Substitutions in a minibinder against ffsJ

The target is the FAD-binding PCMH-type domain of the FAD-linked oxidoreductase ffsJ from Aspergillus flavipes.

Target sequence: TGSLPAYYIDVQHASDVTAAFHFAAKTNTAISIKNSGHDYNGRSSGPGSLSLRTRTLRSTTYHPSFTPASCKTPTGKAVTLGAGVNFHEVYTFAHENKVTFVGGSGPTVGASGGWVLTGGHGVLSRAYGLGIDRVVEFELVTPDGEHRIANACQNADLFWALRGGGGSTFGVVLSSTHRVEPE

Starting binder sequence: MEEIIKAIENVAKKYGARKSIFVSEDGYLLVILRRIKEKYTKYQDFKLSEITPEELKKKLKELLN

In silico complex, binder last:
């Protein structure tokens, strides 16, 4: 029962993703995104892909008044969620801060961004799109390895593509900022 | 391969660093290291057919400083 190396990267910082993209480009390695815990005790011989696990990105931050980067006008109350935060965690956080988070359906559907990019279940459900209209900013690493902030005022084409549910080809979302309402 | 993994683990432990390791089907090794006190990760890749465990330890120590 020898110990095997992990065949995934626990993403804790944008530079982890940058390293993975640079390596994948150099070696023609496919990248997959996973939001689950330790699903493998050993290496699968089949896929050969480099897995990035985003579940560790569990930060939550409340903004009484949020102005997206490079924008001039506040969007009001918002919360910034790490890509690994699930809906149960965000609803708890929202209640603690006396705000209402409008997200996807069901407690097992993750917050937008991270879950949309994981690809873990094949066909994505409509639930992933229900809260996306409230997202005002994404933090991500694009396939060129660059750490980017995308919103209506900078990297806007990328921002709108992400909100349209374009899939994993845009990069790895690290966090998203969502408008919220008072309770 | 076990010796390579042990070399990485030993360096990471000695320098108080978190590690991530990946090996491609073509025999390329990616090592990602971040010392607990540092904000940014350090990383380097290697071709397994061209590196010994001792050479790997030396290069990873250089990477961490």
């Amino acid at each position: 029962t020898g110990s095997l190396p992990a065949y995934y990267i626990d993403v804790q910082h944008a530079s982890d993703v940058t390293a993975a993209f640079h390596f994948a480009a150099k070696t023609n390695t496919a990248i997959s995104i996973k939001n689950s815990g330790h699903d493998y005790n050993g290496r699968s011989s089949g896929p050969g892909s480099l897995s990035l696990r985003t579940r560790t990105l569990r930060s939550t931050t409340y903004h009484p008044s949020f102005t997206p980067a490079s924008c001039k006008t506040p969007t009001g109350k918002a919360v910034t969620l790490g890509a690994g935060v699930n809906f149960h965690e965000v609803y708890t956080f929202a209640h603690e801060n006396k705000v209402t988070f409008v997200g996807g359906s069901g407690p097992t559907v993750g917050a937008s961004g991270g879950w949309v990019l994981t690809g873990g279940h094949g066909v994505l459900s409509r639930a992933y799109g229900l809260g996306i209209d409230r997202v005002v900013e994404f933090e991500l690493v694009t396939p060129d390895g660059e750490h980017r902030i995308a919103n209506a005022c900078q990297n806007a084409d990328l921002f709108w593509a992400l909100r349209g549910g374009g899939g994993s080809t845009f990069g790895v979302v690290l966090s998203s900022t969502h408008r919220v309402e008072p309770e | 391969m076990e010796e390579i993994i042990k070399a990485i683990e030993n360096v990471a432990k000695k320098y108080g660093a978190r590690k991530s390791i990946f090996v491609s089907e073509d025999g390329y090794l990616l090592v990602i290291l971040r010392r607990i006190k540092e904000k940014y990760t350090k990383y380097q890749d290697f071709k397994l057919s061209e590196i010994t465990p001792e050479e790997l330890k030396k290069k990873l120590k250089e990477l961490l400083n």

However believable they look, all structures and binding effects here are computed, not measured.

Problem: Does the binder with L29->I hold the target more tightly or more loosely than the starting design?

Solution: Neither; it is predicted to bind about as well. On the binder's second strand, leucine and isoleucine alike only graze target F23, so rebranching the side chain probably matters little. The start remains the working design.

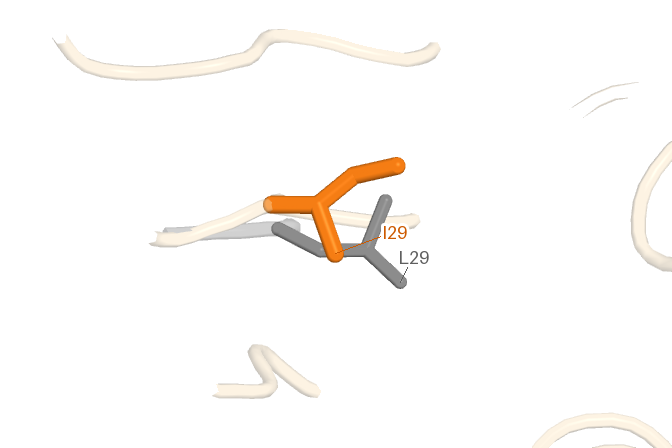
L29->I, with no target residue near enough to draw; close-ups show the old side chain in gray, the new in orange and target residues in blue. Dashes in these pictures mark polar contacts in a single prediction; the description keeps to bonds found in a majority of the models.

Problem: Does the S24->N candidate lose affinity for the target?

Solution: No, it gains predicted affinity. Serine on the binder's first strand just brushes target F23 and T29, whereas asparagine hydrogen-bonds to T29, likely thanks to its longer reach. Elsewhere, binder K39 gains a backbone hydrogen bond to target H13, and binder F22 loses contact with target Y7. This becomes the working design.

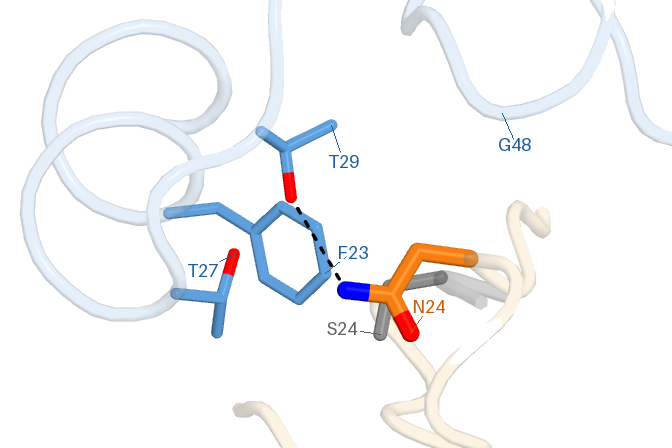
S24->N with target F23, T27, T29 and G48.

Problem: Does E9->K reduce the binder's affinity?

Solution: No, predicted affinity seems steady. Glutamate on the binder's first helix hardly reaches target S3, while lysine rests against target G2 and hydrogen-bonds to its backbone. Chain ends are often mobile, which may explain why this earns nothing. The working design keeps E9.

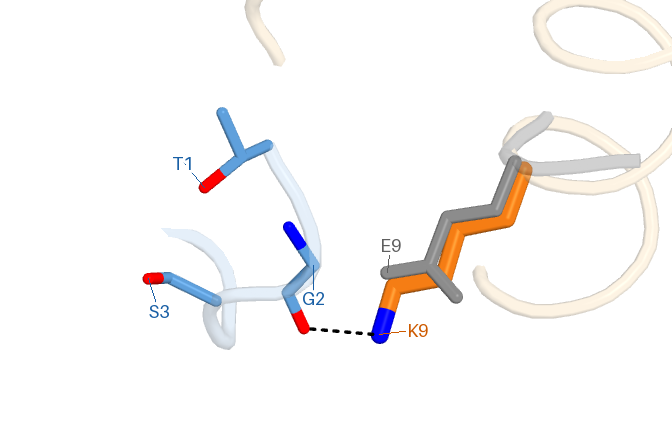
E9->K with target T1, G2 and S3.

Problem: Does T41->L make binding tighter or looser than in the working design?

Solution: Far looser, the prediction says. Threonine, in a binder loop, sits against target S15, holds it through a backbone hydrogen bond, and also hydrogen-bonds to S15 and D16 through its side chain. With leucine, the binder cannot be placed reliably. A bulky side chain with no hydroxyl probably suits this polar spot poorly, and T41 stays.

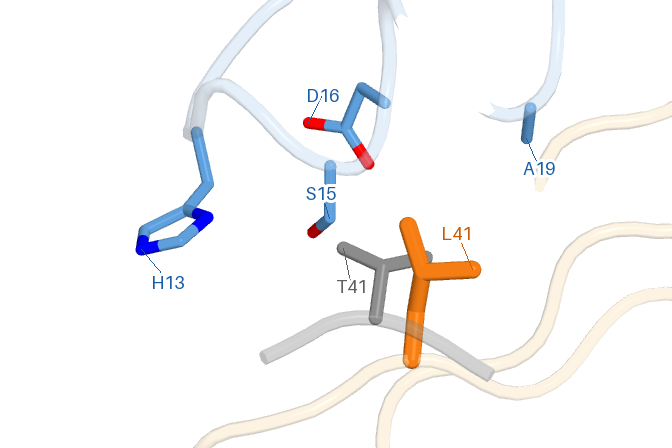
T41->L with target H13, S15, D16 and A19.

Problem: Does the E9->Q candidate give up any affinity?

Solution: No, computed affinity is preserved. Glutamate's faint contact with target S3 disappears, and glutamine finds no lasting partner. The negative charge seems dispensable, but removing it brings no advantage, so the substitution is set aside.

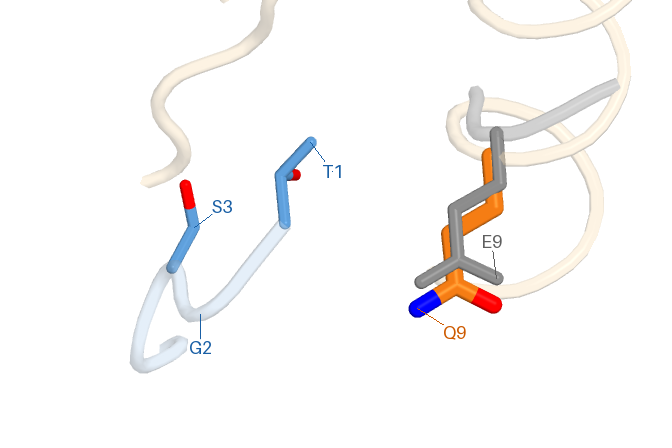
E9->Q with target T1, G2 and S3.

Problem: Do E9->Q and I21->L together lower affinity?

Solution: No, modelled affinity appears level. Binder Q9 again has no stable contact. On the first strand, leucine settles against target P5, which isoleucine only skims, while binder K39 loses its backbone hydrogen bond to target H13. These changes may cancel, or each may be minor. Neither substitution is kept.

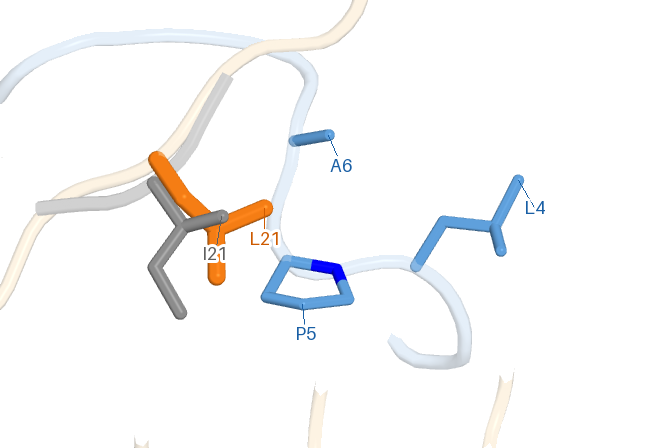
I21->L with target L4, P5 and A6.

Problem: With I21->V and N24->S, does the binder hold on more tightly or more loosely?

Solution: More loosely, by prediction. Binder position 21 trades a marginal contact with target P5 for one with A6. Serine at 24 lies against target F23 but gives up the hydrogen bond to T29, and binder F22 regains target Y7. Since S24->N helps on its own, its reversal is the likely cause, though valine may contribute. The working design stands.

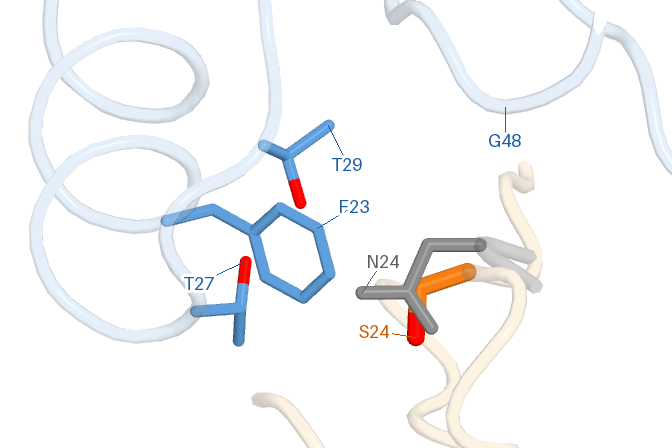
N24->S with target F23, T27, T29 and G48.

Problem: Does the candidate carrying E9->L and L30->E lose affinity?

Solution: Yes, the predicted loss is large, and no dependable binding arrangement emerges. In the working design, E9 scarcely meets target S3, while L30 on the second strand presses against target F23. Burying a charge beside that aromatic ring is the more plausible culprit, although neither substitution is tested alone. Both are dropped.

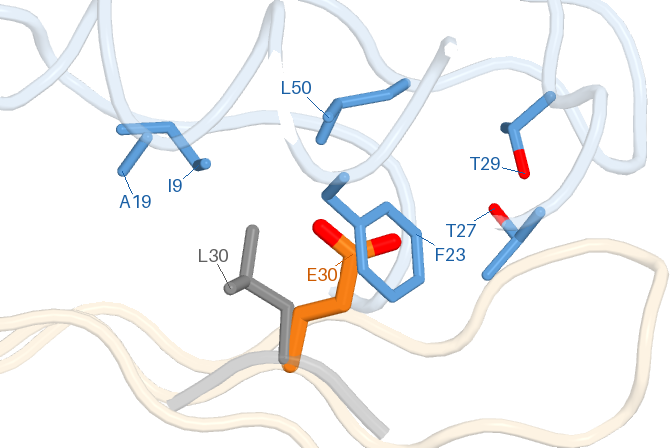
L30->E, laid onto the earlier design's pose, with target I9, A19, F23 and L50.

Problem: Do F22->L and L30->K reduce affinity for the target?

Solution: Yes, predicted affinity falls sharply, and the binder's placement becomes uncertain. Binder F22, on the first strand, normally nestles among target F23, T29, S49 and L50, with binder L30 also meeting F23. Shrinking one side chain and charging the other probably disrupts this largely hydrophobic cluster, but their shares cannot be separated. Neither is carried forward.

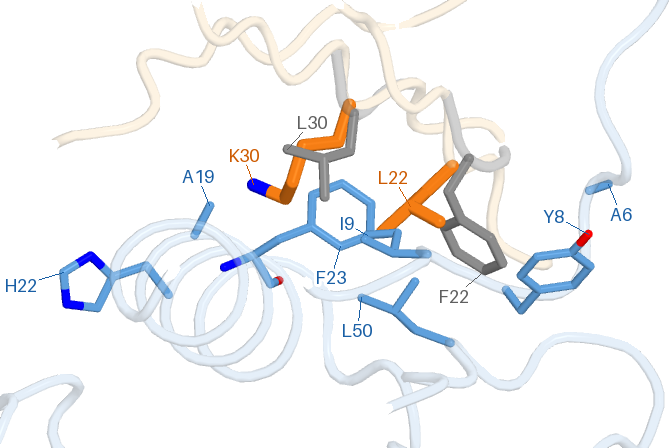
F22->L and L30->K, laid onto the earlier design's pose, with target I9, A19, F23 and L50.

Problem: Is binding tighter or looser with S20->M and L30->V?

Solution: It is expected to be much looser, with no trustworthy complex to inspect. Beforehand, S20 on the binder's first strand lightly touches target I9, and binder L30 leans on target F23. Methionine may crowd the interface, valine may be too short to reach the ring, or both. The working design keeps S20 and L30.

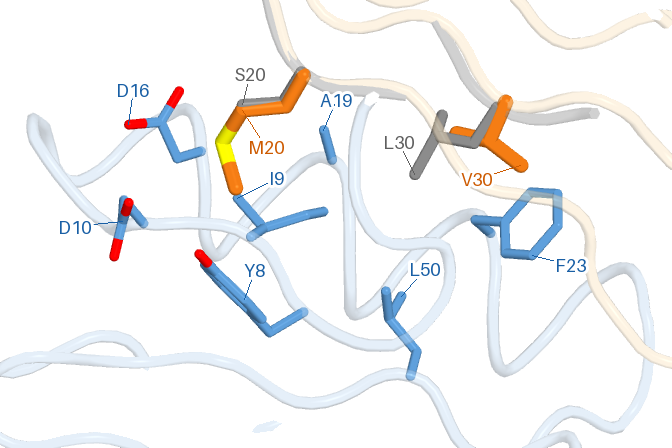
S20->M and L30->V, laid onto the earlier design's pose, with target Y8, I9, A19 and F23.

Problem: Does the candidate with I32->M and Y43->S lose affinity?

Solution: No, predicted affinity holds. On the binder's second strand, isoleucine contacts target I9 and A19, while methionine contacts I9 and D16. On the third strand, serine loses tyrosine's hydrogen bond to target H22 and most of its contact with A19. Either tyrosine is dispensable or methionine compensates. The pair is not adopted.

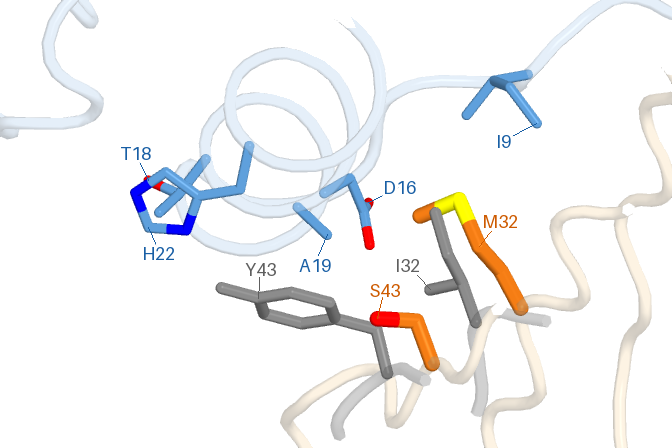
I32->M and Y43->S with target I9, D16, A19 and H22.

Problem: Do K39->N and Y43->R weaken binding?

Solution: Yes, computed affinity decreases. In the working design, loop residue K39 makes a backbone hydrogen bond to target H13, and binder Y43 engages target A19 and H22. The candidate has no reliable pose, so contacts cannot settle the cause. Arginine's long, charged side chain may fit poorly where serine is tolerated, or asparagine may alter the loop. Both are left behind.

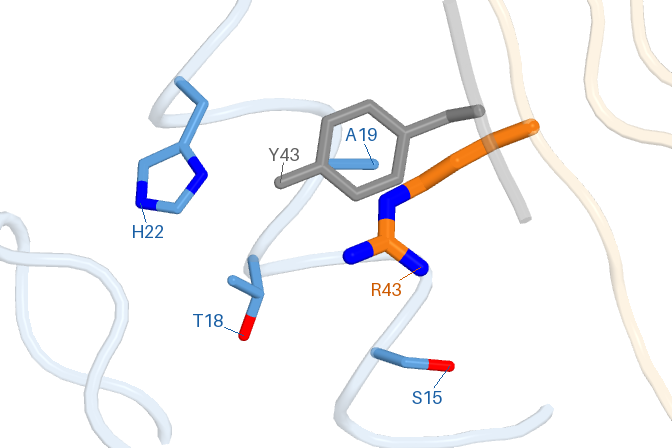
Y43->R with target S15, T18, A19 and H22.

Problem: Does the E9->Y candidate bind more tightly or more loosely than the working design?

Solution: Neither; the prediction is much the same. Tyrosine makes no persistent contact in place of glutamate's glancing one with target S3. As with lysine and glutamine, this suggests that binder position 9 is peripheral. E9 stays.

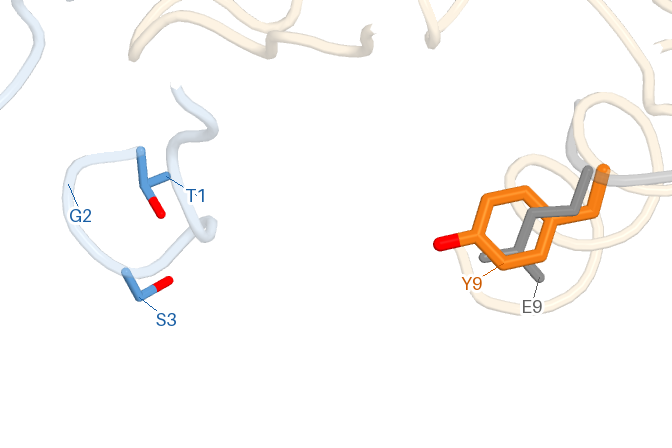
E9->Y with target T1, G2 and S3.

Problem: Does the T41->S candidate lose affinity for the target?

Solution: No, it is predicted to gain affinity. Serine still sits against target S15 and keeps both the backbone hydrogen bond to it and the hydrogen bond to target D16, though the side-chain bond to S15 goes. The contacts alone do not explain the gain. Given the leucine result, a cramped polar site that prefers a small hydroxyl side chain is a reasonable guess. S41 joins the working design.

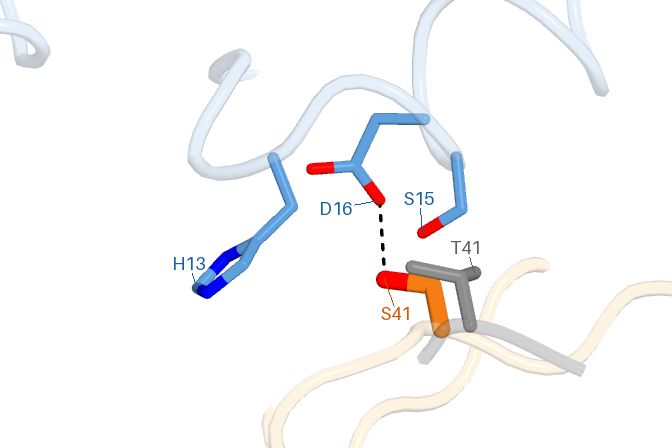
T41->S with target H13, S15 and D16.

Problem: Do E25->N and Y40->E reduce the binder's affinity?

Solution: No, predicted affinity rises greatly. Both positions lie in binder loops. Glutamate at 25 rests on target G48, whereas asparagine only skirts P47 and G48. Tyrosine at 40 hardly meets target S15, whereas glutamate lies against target H13. An acidic side chain may suit that histidine, and removing a charge near the target's P47 and G48 may help too, but neither substitution can be credited alone. Both are kept.

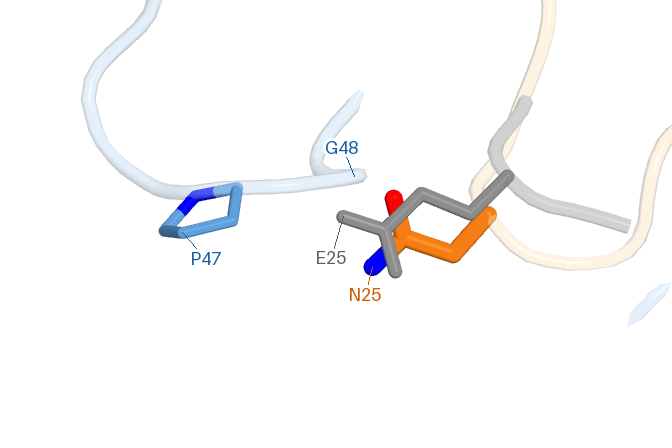
E25->N with target P47 and G48.

This last candidate is the best overall. It carries S24->N, E25->N, Y40->E and T41->S, has a confidently modelled interface, and is predicted to bind far better than the start.

Final binder sequence: MEEIIKAIENVAKKYGARKSIFVNNDGYLLVILRRIKEKESKYQDFKLSEITPEELKKKLKELLN

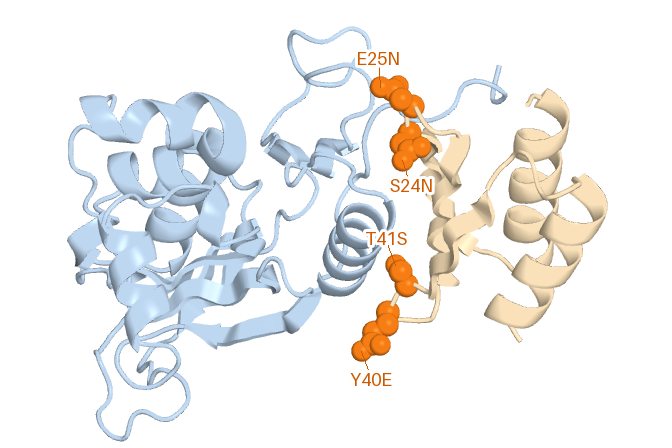
The whole final complex, with the target in pale blue, the binder in pale orange and side chains that differ from the start as orange spheres.

For this target, the predictions favor a hydrophobic strand surface against F23, supplied by binder F22, Y28 and L30, with binder I32 covering target I9 and A19. Every candidate that replaces L30 fares far worse, though always alongside a second substitution. Binder D45 forms a salt bridge with target K26, binder R18 and R34 hydrogen-bond to target Q12, and binder I5 meets target P5, but no substitution tests their worth.

Around that patch, the predictions favor polar binder residues: asparagine at 24 to reach target T29, a small serine at 41 for target S15 and D16, and the combination of asparagine at 25 with glutamate at 40, the latter against target H13. Binder positions 9 and 29 appear to offer little. The changes to avoid are a bulky hydrophobic residue at 41 and, on the less certain evidence of paired substitutions, a charged or shorter residue at 30, a smaller one at 22, a larger one at 20, and arginine at 43 together with asparagine at 39.